# Antibody Fv variants against the RNA polymerase delta subunit of Lactococcus lactis

The target is the HTH HARE-type domain of the probable DNA-directed RNA polymerase subunit delta from *Lactococcus lactis* subsp. *cremoris*.

Target sequence: LSMIEVAHALLEQNGKEMQFSEIIRAIQDYLEKSDDEIKASISSFYTEINTDGSFIPLGNNVWALRSW

Starting Fv: VH: EVQLLESGGGLVQPGGSLRLSCAASGFNSTLDADSWVRQAPGKGLEWVSSILPLKGTIYYADSVKGRFTISRDNSKNTLYLQMNSLRAEDTAVYYCARQIFVPSSGGHGLSVWGQGTTVTVSS VL: QAVLTQPASLSASPGASASLTCTLRSGISVGSYYIYWYQQKPGSPPQYLLRYHSDSDKQQGSGVPSRFSGSKDASANAGILLISGLQSEDEADYYCMIKHNGAYVFGGGTKLTVL

Here is the predicted structure of the unmutated complex.
Amino acid sequence: LSMIEVAHALLEQNGKEMQFSEIIRAIQDYLEKSDDEIKASISSFYTEINTDGSFIPLGNNVWALRSW
Amino acid sequence: EVQLLESGGGLVQPGGSLRLSCAASGFNSTLDADSWVRQAPGKGLEWVSSILPLKGTIYYADSVKGRFTISRDNSKNTLYLQMNSLRAEDTAVYYCARQIFVPSSGGHGLSVWGQGTTVTVSS
Amino acid sequence: QAVLTQPASLSASPGASASLTCTLRSGISVGSYYIYWYQQKPGSPPQYLLRYHSDSDKQQGSGVPSRFSGSKDASANAGILLISGLQSEDEADYYCMIKHNGAYVFGGGTKLTVL
């Protein structure tokens, strides 16, 4: 399971936009990543969510699915 | 909310087979994980098998690998455990349990349990 | 070598506190795991109590009184369930659980007696 796949499922289940920090926290919880593991992954994940066509930023680092 | 109800337990001879079912009612989430957990008389909890959400990855306890098969029919909202080559040590109450995951509050552990179904393996 | 070890029994007086331990085997560190706790009374399925990873990453189960709390003792490589203000209805079996290598792993359980 990749972090980007989990992020997509999180937004679909939540049904509304989420703060980036909330997405990261939920991914960490779901995948049970350590604090060090999640810190090491944040930069690459942030790049991935910005370049993935499924996600759209709403300002103030709030994210939604483009399909909404 | 989500309720789980097991069925299919009974008395079976060693070497026999039995199929357990777990009917779920209420809303299913793509993030929830389903498990079978058993408890032998007077003993503790033993995890048996899980099917994870999303990809549907399956895990088995070493004690049941090759003999038990977990499956899920999403159209019937039902979890199954096919038990073959049963042994006396498989005698237990079998619970189905669901780990609920809510994005705002995280994973809740196995927070939904059925009442259990009893499997007795005896000559 | 069991992955999780719990004492078989523990006794404490009403109104006192009980500290239930869940020790991870050597080779894995309690700091890396979410520790899940369950209560089971005779004739009933287990009920989820809480989980603990850190003070900033913990969760109380629905309807579980705040006198139940989790913590970790890194030097003992153990998760801890603290039950304060013990009441007679707290008499039960208590199990810890971790998710380890795709498996859900339970401890052997502790029978708590309130006398």

The site comprises helix residues E5, V6, A9, L10, Q13, N14, R25, A26, Q28, D29, Y30 and D35, and loop residues L1, M18, E32, K33 and S34. Binder residues carry H: (heavy chain) or L: (light chain), and target residues have no prefix. Numbering is sequential along each chain.

All structures and binding effects are computed estimates, not measurements. Each mutant is made from the best design so far, and its mutations carry forward only where stated.

## 1. H:T30A, H:F101S and H:G107K

H:T30 grazes Q13, and the H:G107 backbone hydrogen-bonds to D29. H:F101 lies against L10, A26, D29 and Y30, its backbone bonding to Q13. With these mutations, predicted binding deteriorates versus the starting design. No reliable pose emerges. Losing the phenyl ring may be costly, but its effect is not isolated.

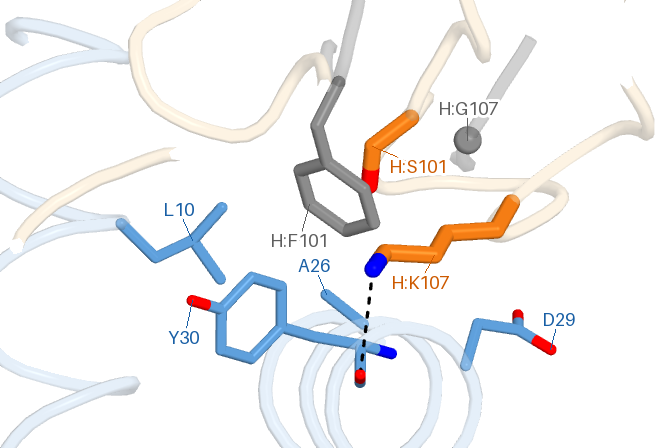
H:F101S and H:G107K, with old side chains in gray, new ones in orange, and target L10, A26, D29 and Y30 in blue. These views use one predicted model apiece and draw its polar contacts as dashes; the discussion ignores those that don't recur across predictions.

## 2. H:P53I, H:G106N and L:K99Y

H:P53 and H:G106 just reach Y30 and D29, respectively, while L:K99 forms a salt bridge with E32. The mutant complex is predicted to be about as tight as the starting one. The pose shifts, the H:N106 backbone bonds to D29, and neither other new residue holds a steady contact. Packing gained and lost elsewhere may balance out.

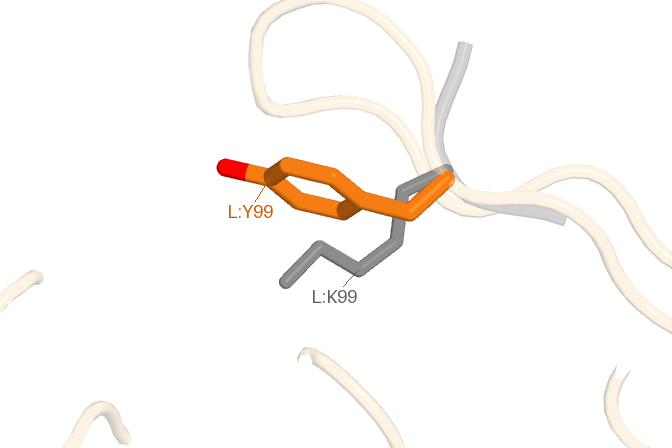
L:K99Y, with the old binder superimposed on the new pose.

## 3. H:F101Y

This mutation adds a hydroxyl to the ring that contacts L10, A26, D29 and Y30. Judged against the best design so far, the mutant's modelled hold is looser. Its placement is uncertain, though the hydroxyl may be hard to accommodate with the rest of the loop unchanged.

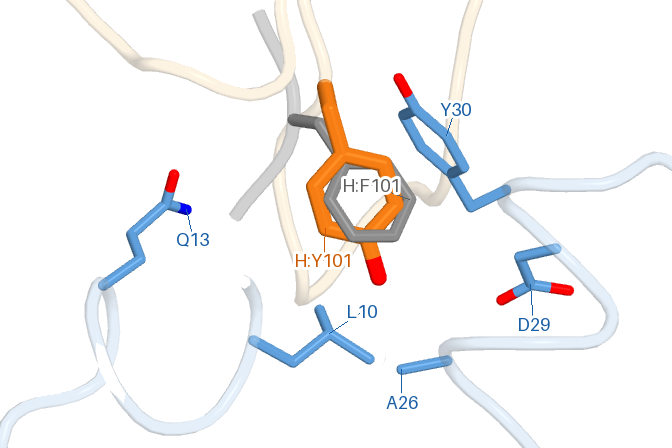
H:F101Y beside target L10, Q13, A26, D29 and Y30.

## 4. H:G107V

H:G107 meets D29 through its backbone. If valine replaces it, the best design so far is expected to be matched. H:V107 keeps the hydrogen bond and adds packing against Y30, perhaps offset by losses such as the bond from H:S29 to Q13.

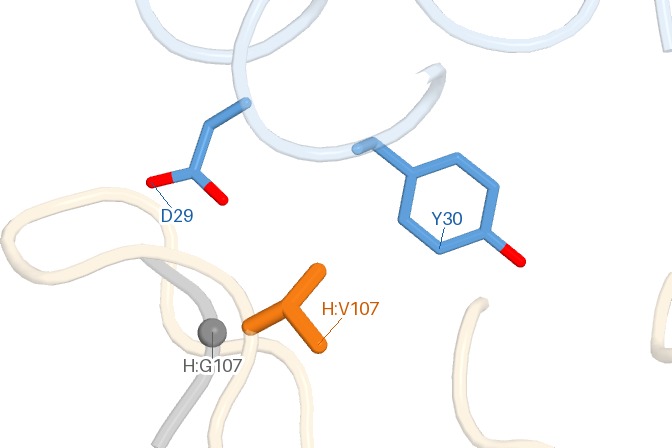
H:G107V beside target D29 and Y30.

## 5. H:P103H and L:K99H

H:P103 rests on L10 and Q13, and L:K99 pairs with E32. With both changed to histidine, predicted engagement fades. No dependable pose is available to show which mutation is responsible.

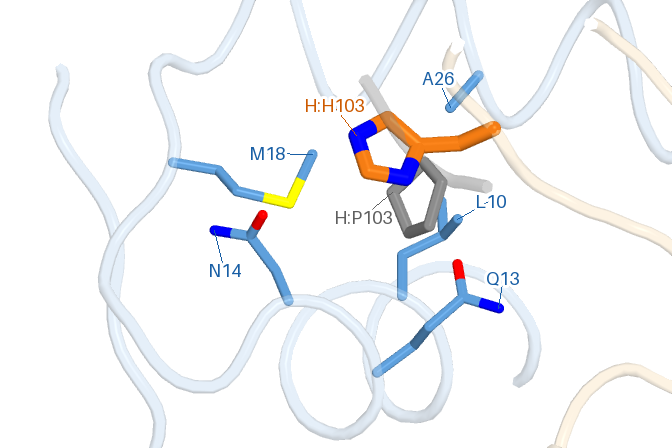
H:P103H beside target L10, Q13, N14, M18 and A26.

## 6. L:Y34N and L:K99Y

Both original side chains lie against E32. Computed binding deteriorates versus the best design so far, and the pose is unresolved. Since mutant 2 tolerates L:K99Y, losing the L:Y34 ring is a plausible cause, although the accompanying mutations differ.

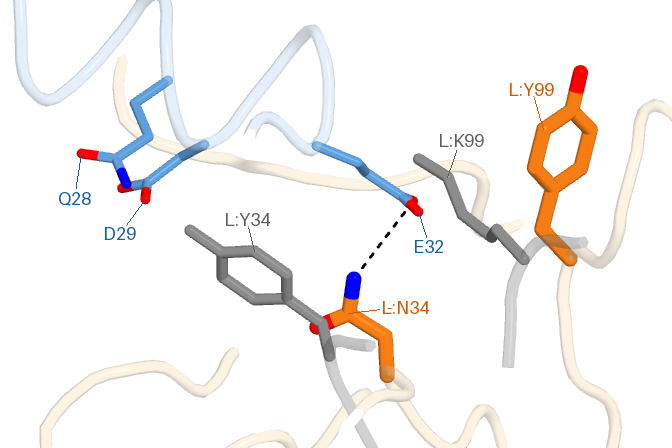
L:Y34N and L:K99Y beside target Q28, D29 and E32.

## 7. H:F101Y, H:V102I and H:P103I

In the third heavy-chain binding loop, H:F101 and H:P103 both cover L10, while H:V102 brushes Q13. The mutant complex is predicted to be about as tight as the best design so far, though its geometry is uncertain. The neighboring mutations may compensate for H:F101Y, which is unfavorable alone.

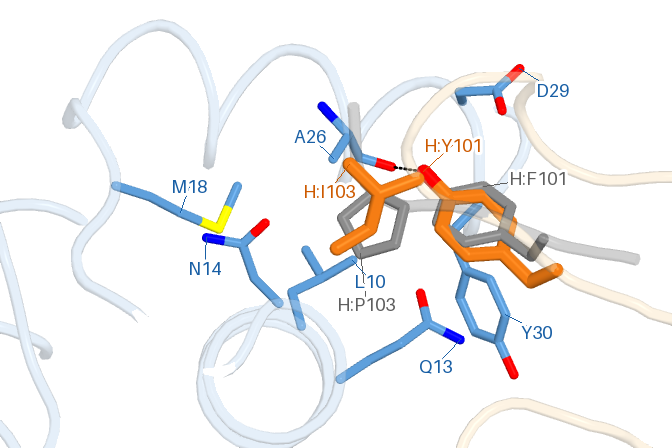
H:F101Y and H:P103I beside target L10, Q13, N14, M18, A26, D29 and Y30.

## 8. L:Y36K

L:Y36, in the first light-chain binding loop, hydrogen-bonds to E32. Against the best design so far, the mutant's predicted hold is slightly firmer, and the mutation carries forward. L:K36 forms a salt bridge with E32 as L:K99 loses its own, an exchange that may limit the gain.

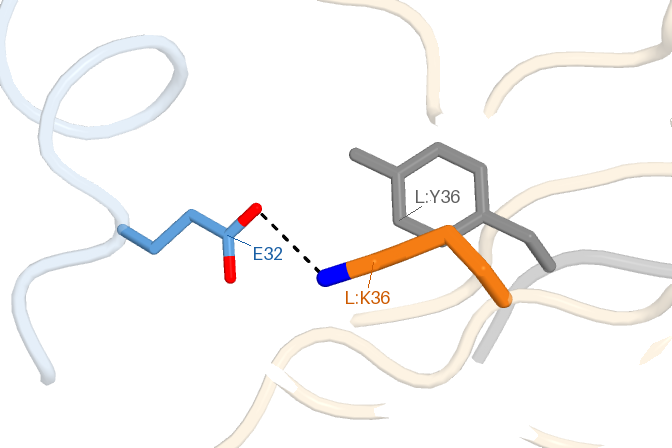
L:Y36K beside target E32.

## 9. H:K55R

H:K55, in the second heavy-chain binding loop, forms a salt bridge with E5. If arginine replaces it, the best design so far probably remains the better binder in the prediction. The bridge persists, while H:F101 gains packing but loses its backbone bond to Q13. These mixed changes offer no clear explanation.

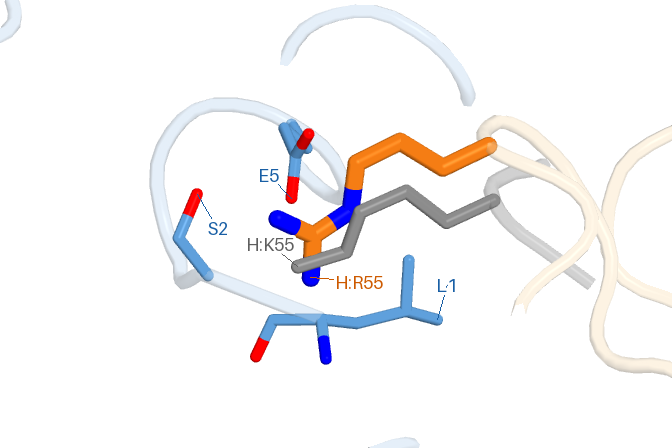
H:K55R beside target L1, S2 and E5.

## 10. H:V102I

H:V102 makes only glancing contact with Q13. With the larger isoleucine, engagement is expected to fade. The binder cannot be placed reliably, so the cause remains open.

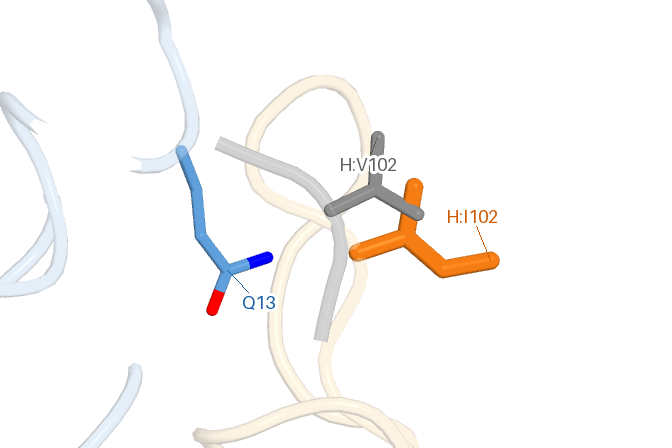
H:V102I beside target Q13.

## 11. L:D57N

L:D57, in the second light-chain binding loop, forms a salt bridge with R25 but sits near the like-charged D29. Predicted binding improves greatly over the best design so far, and the mutation is kept. L:N57 rests against R25 and hydrogen-bonds to D29, while H:L31 and H:F101 gain packing. Replacing repulsion with a hydrogen bond apparently outweighs the lost bridge.

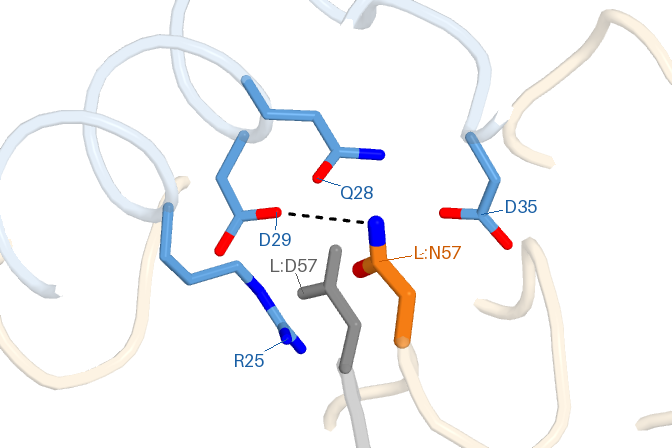
L:D57N beside target R25, Q28, D29 and D35.

## 12. L:K36Y

This reversion removes the lysine paired with E32. The modelled complex is about as tight as the best design so far, so lysine stays. Tyrosine hydrogen-bonds to E32 and lies against it, which seems to compensate for the salt bridge.

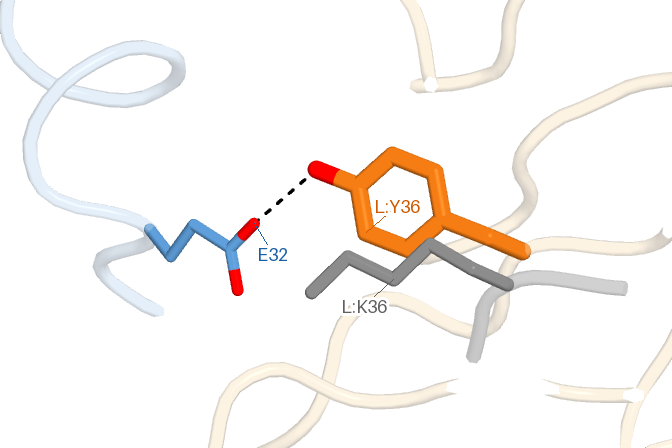
L:K36Y beside target E32.

## 13. H:K55R, H:T57P and H:P103V

H:K55 touches L1 and pairs with E5, H:T57 has no lasting contact, and H:P103 covers L10 and Q13. Against the best design so far, the computed hold is slightly firmer, and all three mutations carry forward. H:R55 keeps the salt bridge, and H:P57 makes no stable contact. H:V103 additionally reaches N14 and M18 and bonds to Q13 through its backbone, which, unlike proline's, can donate a hydrogen bond. This may help, but no mutant isolates it.

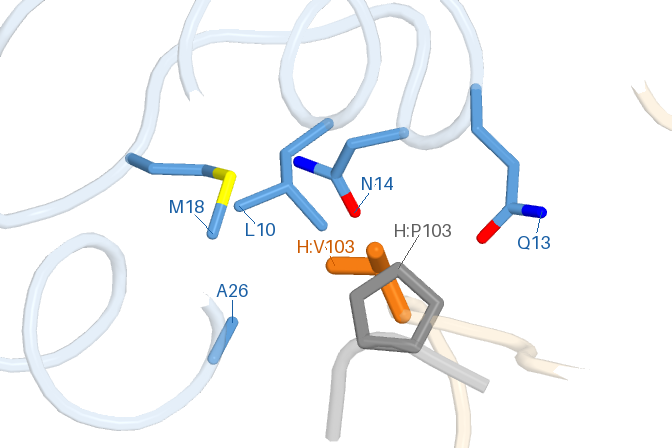
H:P103V beside target L10, Q13, N14, M18 and A26.

## 14. H:P53H

H:P53 only skims L1 and Y30. If histidine replaces it, the best design so far is predicted to be outperformed, so the mutation is kept. H:H53 has no persistent target contact, but H:R55 and H:P57 now settle against L1. The benefit may be indirect, with the loop rearranging once proline's constraint is lifted.

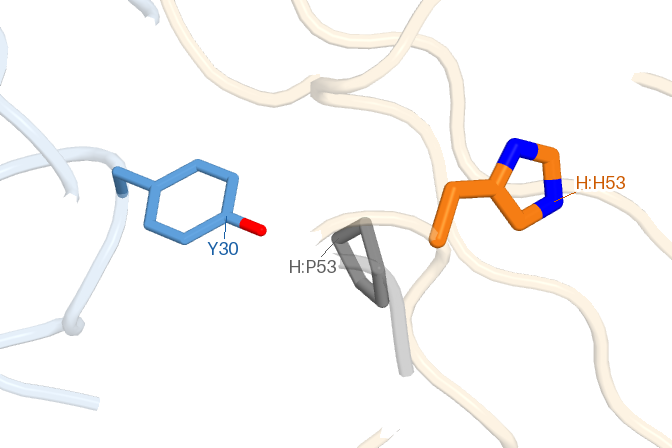
H:P53H beside target Y30.

## 15. H:N28T and L:K36Y

H:N28, in the first heavy-chain binding loop, lacks a steady contact, and L:K36 pairs with E32. The mutant's predicted engagement intensifies, and both mutations are retained. H:T28 also lacks a steady contact, while L:Y36 packs against and bonds to E32. Hydrogen bonds appear from L:Y34 to D29 and L:H53 to D35, although others, including that from H:V103 to Q13, disappear. The reversion is neutral in mutant 12, so H:N28T or the changed background may matter.

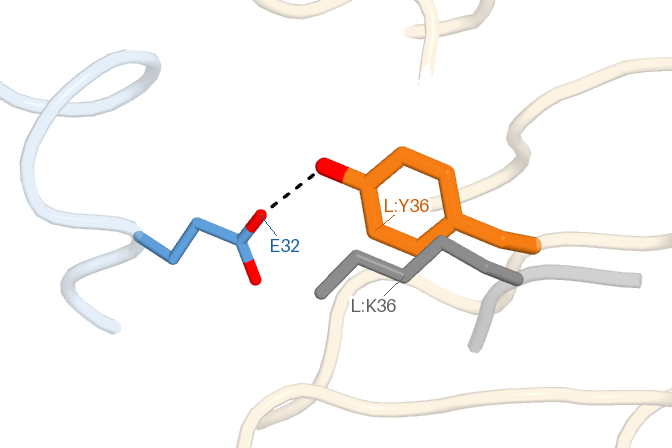
L:K36Y beside target E32.

## 16. H:V103F, H:G106N and L:N57W

H:V103 contacts L10, Q13 and M18, H:G106 grazes D29, and L:N57 touches R25 and bonds to D29. Predicted binding deteriorates sharply versus the best design so far. H:F103 leaves L10 for E22 and A26, H:N106 scarcely reaches D29, and L:W57 lies across R25, Q28 and D29 without the hydrogen bond. H:R55 also loses its bridge to E5. The two large rings may distort the fit, but their effects cannot be separated.

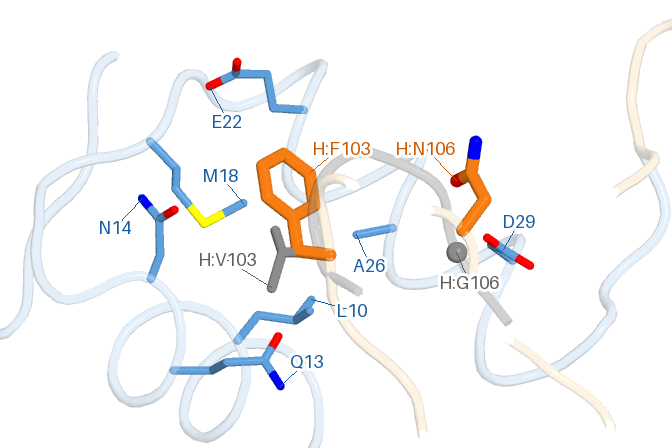
H:V103F and H:G106N beside target L10, Q13, N14, M18, E22, A26 and D29.

## 17. L:Y34R

L:Y34 hydrogen-bonds to D29 and lies against D29 and E32. Judged against the best design so far, the mutant's modelled hold is far looser. L:R34 forms a salt bridge with D29 and bonds to the Q28 and K33 backbones, but H:L31 loses contact with A9 and L10. The new polar contacts apparently cannot replace the ring and the lost hydrophobic packing.

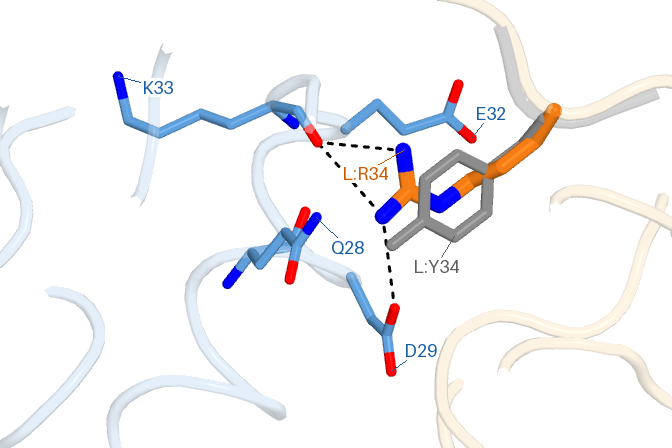
L:Y34R beside target Q28, D29, E32 and K33.

## 18. L:Y36R

L:Y36 rests against E32 and hydrogen-bonds to it. If arginine replaces it, the best design so far is expected to remain the better binder. L:R36 forms a salt bridge with E32 but lacks the ring's packing. Because lysine is tolerated earlier, shape or context is a likelier cause than charge.

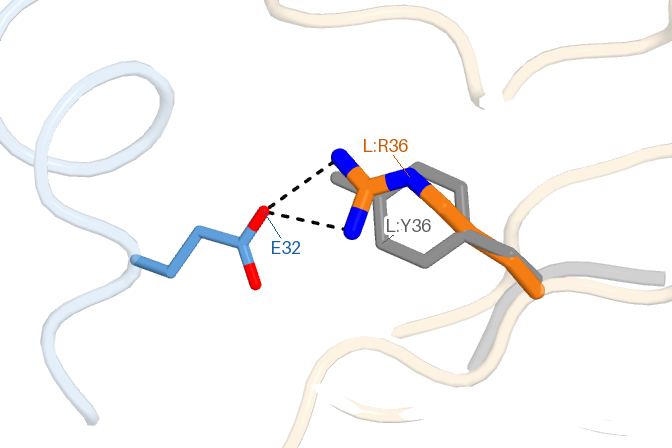
L:Y36R beside target E32.

## The final design and what the predictions favor

Mutant 15 is the best overall, with a confidently modelled interface and far better predicted binding than the start. It carries H:N28T, H:P53H, H:K55R, H:T57P, H:P103V and L:D57N.

Final Fv: VH: EVQLLESGGGLVQPGGSLRLSCAASGFTSTLDADSWVRQAPGKGLEWVSSILHLRGPIYYADSVKGRFTISRDNSKNTLYLQMNSLRAEDTAVYYCARQIFVVSSGGHGLSVWGQGTTVTVSS VL: QAVLTQPASLSASPGASASLTCTLRSGISVGSYYIYWYQQKPGSPPQYLLRYHSDSNKQQGSGVPSRFSGSKDASANAGILLISGLQSEDEADYYCMIKHNGAYVFGGGTKLTVL

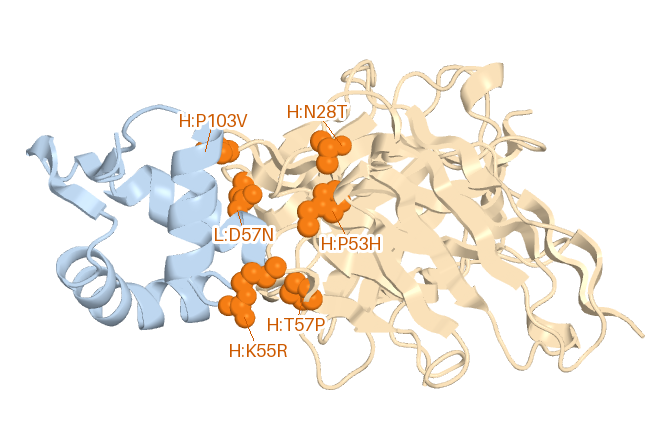
The final complex, with the target in pale blue, the binder in pale orange and side chains that differ from the start as orange spheres.

The predictions favor hydrophobic heavy-chain side chains over target L1, V6, A9, L10, M18 and Y30, supplied by H:L31, H:L52, H:L54, H:P57, H:F101 and a compact H:V103. Around them, H:S29 bonds to Q13, a basic residue at H:55 pairs with E5, and histidine is preferred to proline at H:53.

Along the acidic stretch of D29, E32 and D35, they favor hydrogen-bonding side chains that need no charge: above all L:N57, together with L:Y34, L:Y36 and L:H53. Lysine is also accepted at L:36. They disfavor a negative charge beside D29, arginine at L:34 or L:36, H:F101Y or H:V102I alone, and the combination that puts large rings at H:103 and L:57. An added salt bridge does not reliably improve predicted binding here, especially when it costs existing packing.